# Designing a minibinder against L-rhamnose 1-epimerase

This site on L-rhamnose 1-epimerase from Actinomycetes poses a mixed chemical problem. Aromatic and aliphatic side chains form a pocket beside an aspartate-rich loop, so a binder must cover greasy surface while accommodating nearby charges and backbone polar groups. All structures and binding effects here are computed, not measured.

Target sequence: MRHFCFQLQVKPGHFAAYRAAHAAVWPDMLKALQETGWHNYSIFMREDGLLIGYFEAEDLQANLDGMAATEVNARWQASMADHFVDLDVPVDQAFQYLDEVFNLDDQLGQS

Starting binder, 67 residues: SREEEEAIRRLKEAFREWEERGASPLDRELVYEILRLVRFLKRIGTPRAIRVAKEYYIRLRRYLPPV

Computed backbone of the complex, before any changes:
Amino acid sequence: MRHFCFQLQVKPGHFAAYRAAHAAVWPDMLKALQETGWHNYSIFMREDGLLIGYFEAEDLQANLDGMAATEVNARWQASMADHFVDLDVPVDQAFQYLDEVFNLDDQLGQS
Amino acid sequence: SREEEEAIRRLKEAFREWEERGASPLDRELVYEILRLVRFLKRIGTPRAIRVAKEYYIRLRRYLPPV
Repeated sequence: MRHFCFQLQVKPGHFAAYRAAHAAVWPDMLKALQETGWHNYSIFMREDGLLIGYFEAEDLQANLDGMAATEVNARWQASMADHFVDLDVPVDQAFQYLDEVFNLDDQLGQS
Repeated sequence: SREEEEAIRRLKEAFREWEERGASPLDRELVYEILRLVRFLKRIGTPRAIRVAKEYYIRLRRYLPPV
């Protein structure tokens, strides 16, 4: 299973709203994530609103295509959109995948 | 404005190219260019620029990890 990590920035003034939205994610959104293959998906939030997301997937593109086809994802993404784009945030704090530079099991020859 | 119109044109073009390549998360330069153009349009701040920026950001988000 492959490992993925991304970063994204929450707007100043939106931190509490973002946390609240994730305290009890919609049940049908949770089911969609489970059914489209997202494993060990965690989102971490630094006190200044920087998010670090980590997940594991067999086929990222298949996961993304599956989510893109669901109505619940369309509703979720629309409900979240206003939290992330901000004119005051440098471009390098917008959504981006991060390169994996080390994995212990890979170097031990485990899978 | 001319800047606004050019940015909208560039954004539509970049998004079309990204979709034609399969909307791949691994095409990081196109994704970053789309986000850059969205931000630029929001900075311009006209009603049209904001509407287009939001439209394309939401369309992009559907192909990125749910957050």

The binder's tail, P65, P66 and V67, sits among target residues including F6, W38, F55 and F84, and its backbone hydrogen-bonds to target Y18, H22 and Y41. Binder helix 2 follows the acidic loop, while helix 3 lies near target Q77. Each variant is made from and compared with the incumbent, the best design so far.

## R43→K and R61→K

The binder is modified through R43→K and R61→K, and its predicted affinity holds steady. Position 43 in helix 2 has no lasting target contact either way. In helix 3, K61 loses arginine's side-chain hydrogen bond to target Q77 but keeps the backbone bond and packing, suggesting that the lost bond matters little here. The starting design remains the incumbent.

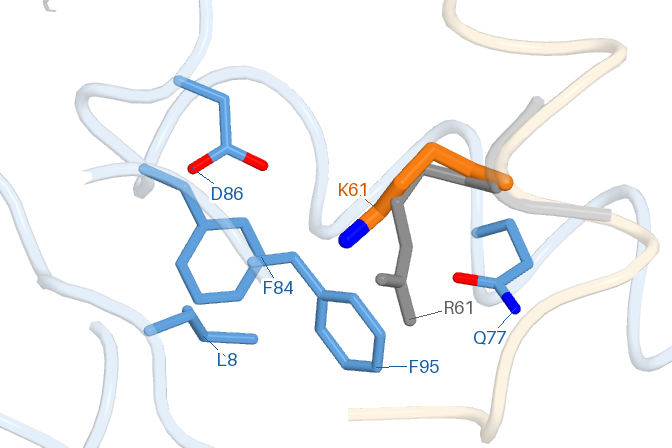
R61→K near target Q77, F84 and D86, with the old side chain gray, the new one orange and target residues blue. The close-ups each come from a single predicted structure, whose polar contacts are dashed; the discussion ignores those that don't recur across predictions.

## Y57→L and R61→M

Compared with the incumbent, Y57→L with R61→M is predicted to preserve affinity. Both helix 3 residues reach more nonpolar surface: L57 adds target V85 to A81, and M61 adds target M80, A81 and F84 to Q77. Binder Y63 meanwhile leaves target A68. The wider packing brings no net advantage, and neither mutation is kept.

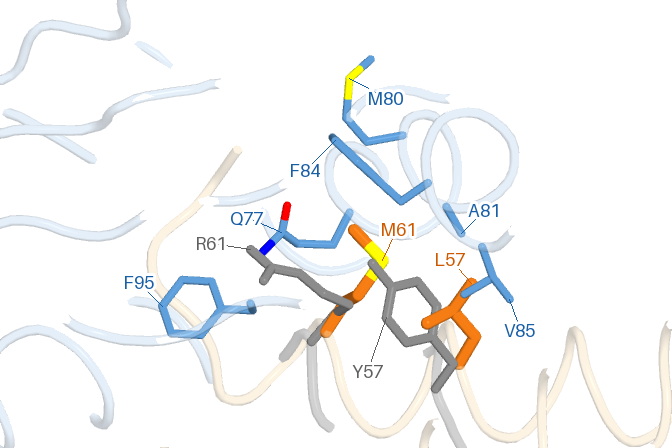
R61→M and Y57→L beside target Q77, M80, A81, F84 and V85.

## R43→K and Y57→E

Given R43→K and Y57→E, modelled binding stays level. K43 remains off the interface. E57 exchanges packing on target A81 for a hydrogen bond to the backbone of target L87, but brings its negative charge near target D86 and D88. Bond and repulsion may offset each other. The incumbent stands.

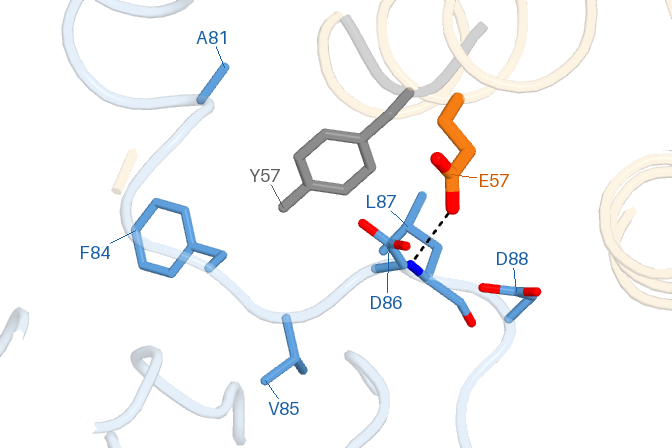
Y57→E beside target A81, D86, L87 and D88.

## A23→G and R28→T

For A23→G with R28→T, the predicted outcome is no change in affinity. Binder loop position 23 only grazes target Q61 in either form. In helix 2, T28 gives up arginine's salt bridge to target D99, which therefore seems dispensable. Neither mutation is carried forward.

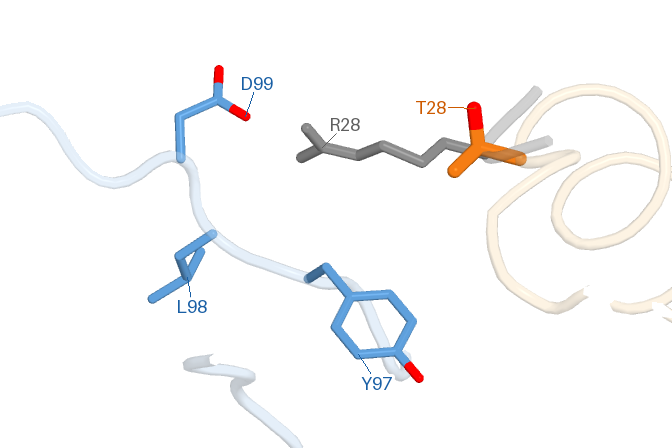
R28→T near target Y97, L98 and D99.

## S24→L and P66→S

Carrying S24→L and P66→S, the modelled complex appears as stable as the incumbent. Binder loop position 24 still just brushes target Q61. In the tail, S66 loses proline's packing against target M29, L33, W38 and M67, but keeps the backbone bond to target Y41 and adds a hydrogen bond to target N73. That new bond may compensate. The incumbent is unchanged.

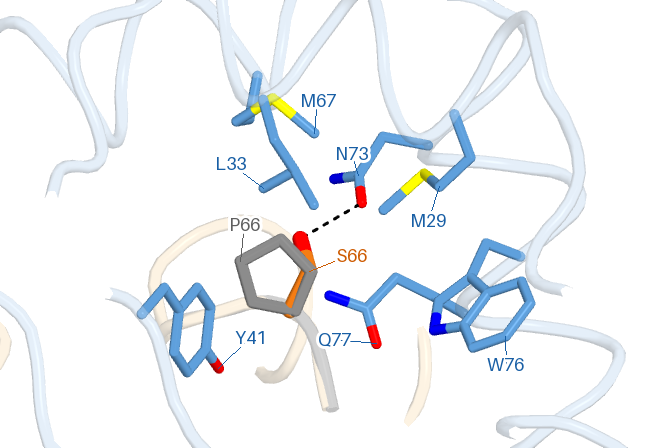
P66→S among target M29, L33, Y41, M67 and N73.

## V31→Y and K54→R

The binder is altered through V31→Y and K54→R, and its predicted affinity rises sharply. Neither original residue has a persistent target contact. From helix 2, Y31 now hydrogen-bonds to the backbone of target F95. From helix 3, R54 forms a salt bridge with target D82 and a hydrogen bond to the backbone of target A78.

Longer reach plausibly lets each helix engage a new polar partner, though the two contributions cannot be separated. Binder P25, Y32 and L35 also gain packing, while the R28 salt bridge disappears. This variant becomes the incumbent.

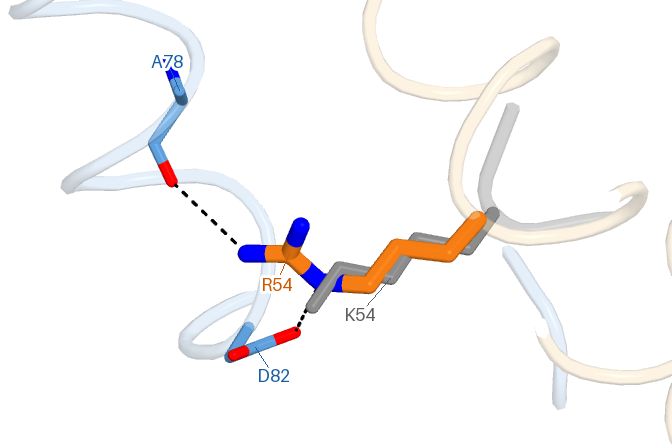
K54→R beside target A78 and D82.

## L35→R and R39→P

Relative to the incumbent, L35→R with R39→P is predicted to reduce affinity greatly. R35 stays against target V91 and gains a salt bridge to target D86. P39, however, loses the hydrogen bond to target V89's backbone and packs only against target D88. Proline lacks an amide hydrogen and may distort helix 2, which would fit the loss of binder Y31's hydrogen bond. Both mutations are dropped.

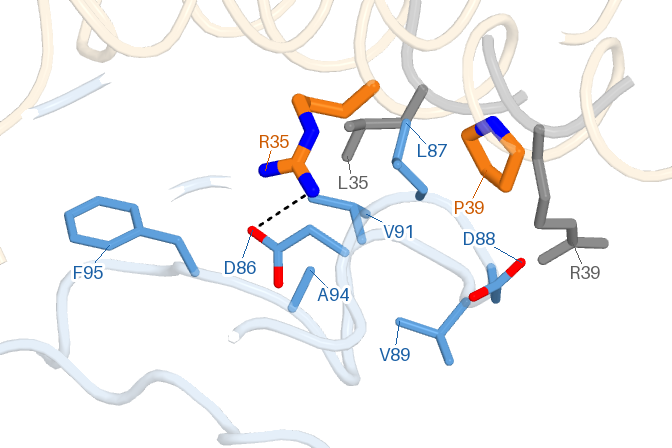
R39→P and L35→R along target D86, L87, D88, V89 and V91.

## Y31→I and V67→W

With Y31→I and V67→W, computed binding drops steeply. I31 has no hydroxyl to bond with target F95's backbone and loses contact. At the binder's tip, W67 retains valine's contacts and adds target F95. The missing hydrogen bond is a plausible cause, but the bulky indole could also strain the pocket. The incumbent stays.

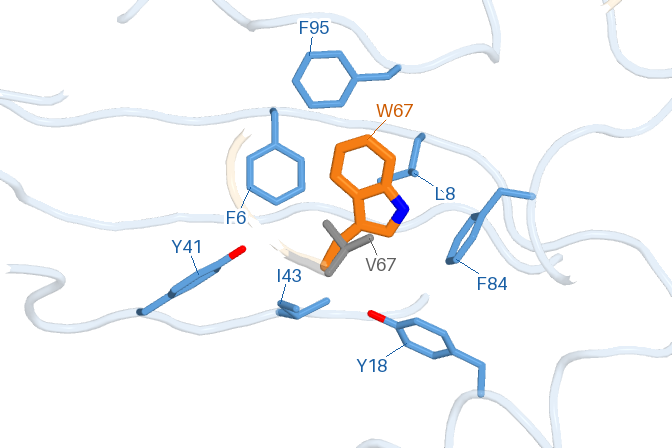
V67→W among target F6, L8, Y18, F84 and F95.

## V38→F and Y63→I

For V38→F with Y63→I, the prediction is unchanged affinity. In helix 2, F38 rests on target L87 just as valine does. In helix 3, I63 skims target L64, as tyrosine does in the incumbent. Neither hydrophobic replacement finds a new partner, and neither is retained.

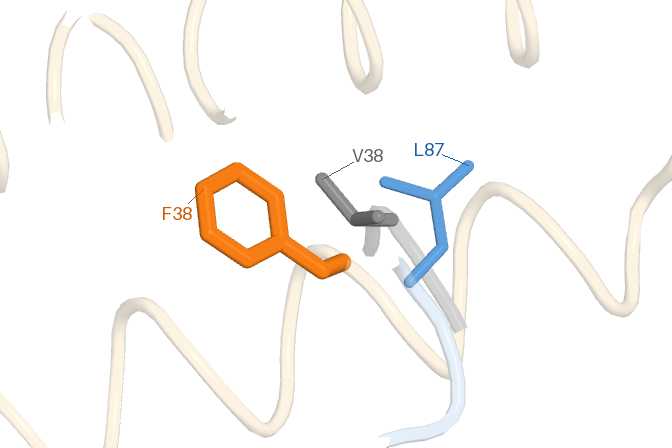
V38→F beside target L87.

## Y57→L and R62→K

With Y57→L and R62→K, the computed complex appears less stable than the incumbent. In this background, Y57 hydrogen-bonds to target D86 and packs against target A81, D86 and L87; leucine keeps only the L87 contact. K62 loses arginine's bond to target A68's backbone and its packing on target A74 and Q77. Either shorter side chain could loosen helix 3, although Y57→L is tolerated alongside R61→M in the starting design. The pair is discarded.

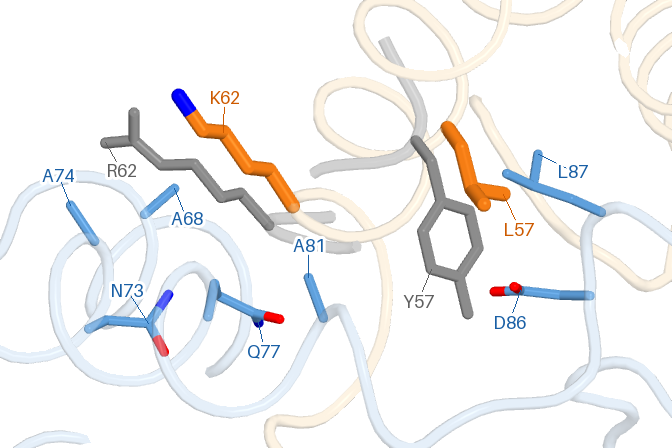
Y57→L and R62→K near target A68, A74, Q77, D86 and L87.

## L35→W and L64→K

The binder is changed through L35→W and L64→K, and its expected affinity falls sharply. W35 loses leucine's packing on target V91 and hardly reaches target L87. In the tail, K64 still lies against target F95 but loses its backbone bond to target Q77. The binder shifts and its Y31 hydrogen bond breaks, perhaps because the added bulk or charge fits poorly against nonpolar surface. Neither mutation is kept.

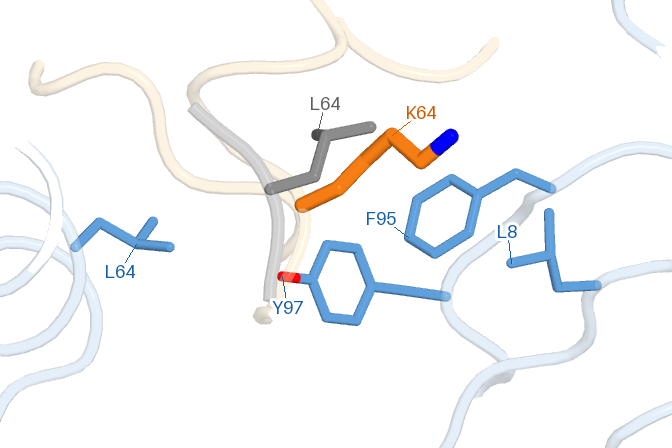
Binder L64→K near target L8, L64, F95 and Y97.

## R39→E and P65→D

Against the incumbent, R39→E with P65→D is predicted to weaken binding greatly. E39 loses the bond to target V89's backbone and retains only glancing contact with the acidic loop. D65 gains a hydrogen bond to target Y97 but leaves target F6 and places a carboxylate among aromatic rings. Repulsion and the cost of burying charge are both plausible causes. The incumbent holds.

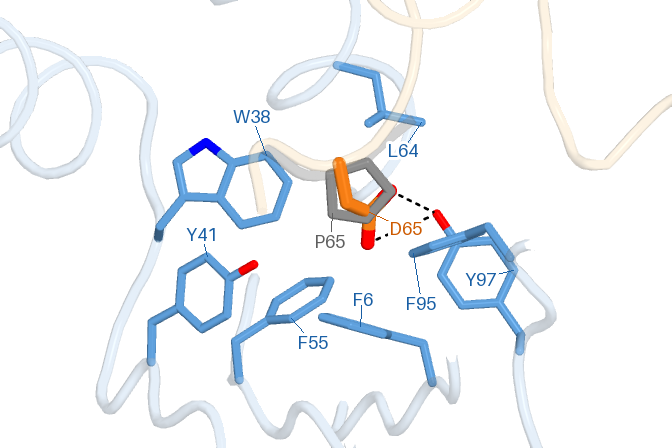
P65→D among target F6, W38, F55, F95 and Y97.

## R39→K and Y63→R

Given R39→K and Y63→R, predicted binding rises. K39 packs less widely than arginine but preserves contact with target L87 and the bond to target V89's backbone. Where tyrosine scarcely meets the target, R63 forms a salt bridge with target D65 and rests against target A68. Binder K42 also no longer sits near the like charge of target K11. Better charge pairing may explain the gain, though neither mutation is isolated. Both enter the new incumbent.

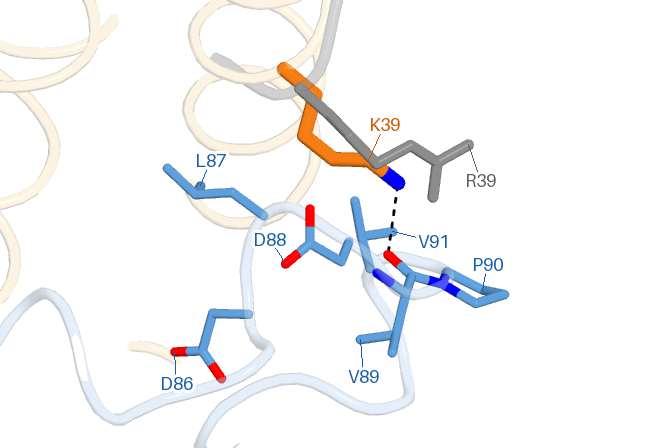
R39→K beside target L87, D88, V89 and V91.

## Y31→N and Y57→I

For Y31→N with Y57→I, the predicted outcome is a large loss of affinity. N31 is polar but apparently too short to reach target F95's backbone. I57 still touches target D86, but loses the hydrogen bond to it and the packing on target A81 and L87. Either loss could matter, and both tyrosines stay.

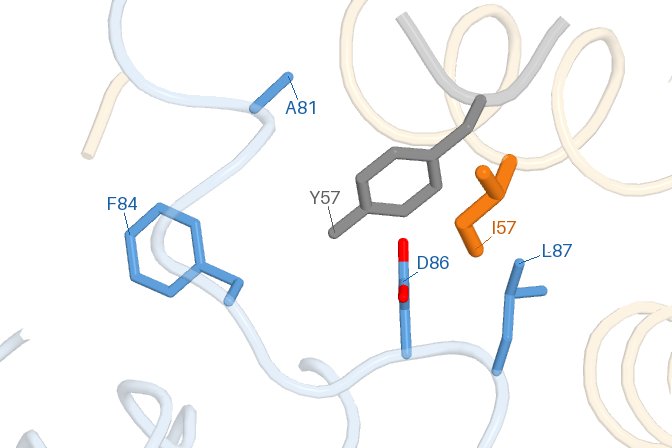
Y57→I near target A81, D86 and L87.

## Y31→F and R61→K

Carrying Y31→F and R61→K, the modelled complex appears far less stable than the incumbent. F31 keeps the ring but lacks the hydroxyl that bonds to target F95's backbone. K61 preserves its contacts with target Q77 and adds a salt bridge to target D86. Since R61→K is tolerated earlier, albeit in another background, the missing hydroxyl is the likelier cause. The variant is set aside.

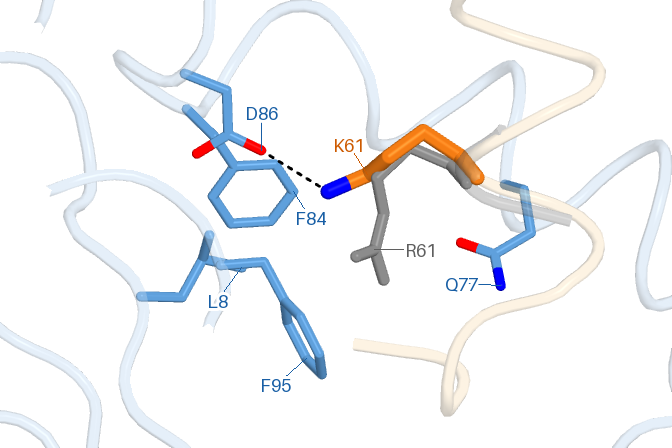
R61→K beside target Q77, F84 and D86.

## R54→K and R61→F

The binder is modified through R54→K and R61→F, and its computed affinity falls steeply. K54 keeps the positive charge yet loses the salt bridge to target D82. F61 adds packing on target M80, A81 and F84, much as methionine does earlier, while binder Y32, R36 and V38 lose contacts. Lysine's shorter reach is a reasonable explanation, but the rigid ring may contribute. Neither mutation is adopted.

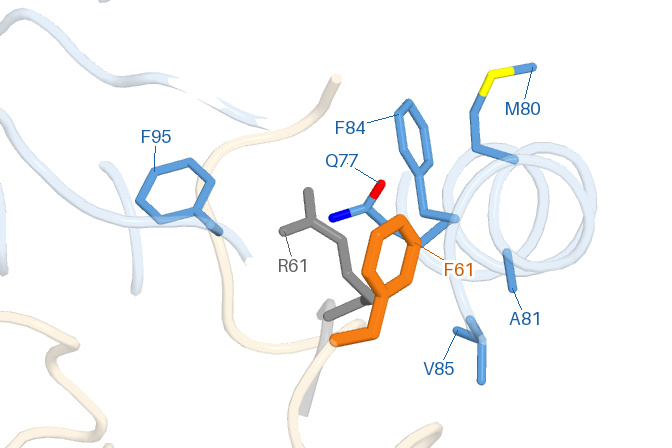
R61→F beside target Q77, M80, A81 and F84.

## The design with V31→Y, R39→K, K54→R and Y63→R

The best design overall carries these four mutations and is predicted to bind far better than the start, with a confidently modelled interface.

Final sequence: SREEEEAIRRLKEAFREWEERGASPLDRELYYEILRLVKFLKRIGTPRAIRVAREYYIRLRRRLPPV

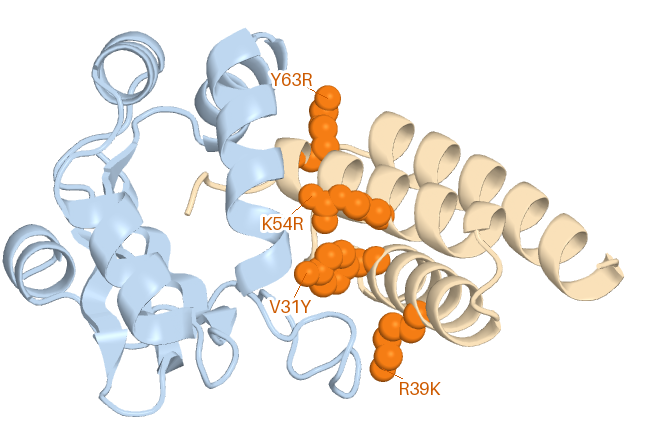
The whole final complex, with the target pale blue, the binder pale orange and side chains that differ from the start as orange spheres.

## What this target wants from a binder

The predictions favor a nonpolar tail in the pocket, supported by long polar side chains on the helices. Binder L64 through V67 supply packing and backbone hydrogen bonds, although serine is tolerated at 66 in the starting background.

On helix 2, they favor tyrosine at 31 to reach target F95's backbone. Every variant replacing it fares far worse, though each carries a second mutation. Leucine suits position 35 against target V91, and lysine or arginine at 39 donates a hydrogen bond to target V89's backbone. On helix 3, they favor arginines at 54 and 63, paired with target D82 and D65, and retaining binder Y57 and R62.

The changes to avoid, as far as paired mutations can show, are proline within helix 2, acidic residues at binder 39 or 65, and tryptophan at 35 together with lysine at 64. Variants with more hydrophobic surface at binder 38, 61 or 67 bring no predicted gain, whereas both improvements add polar contacts from positions that previously had little or no hold on the target.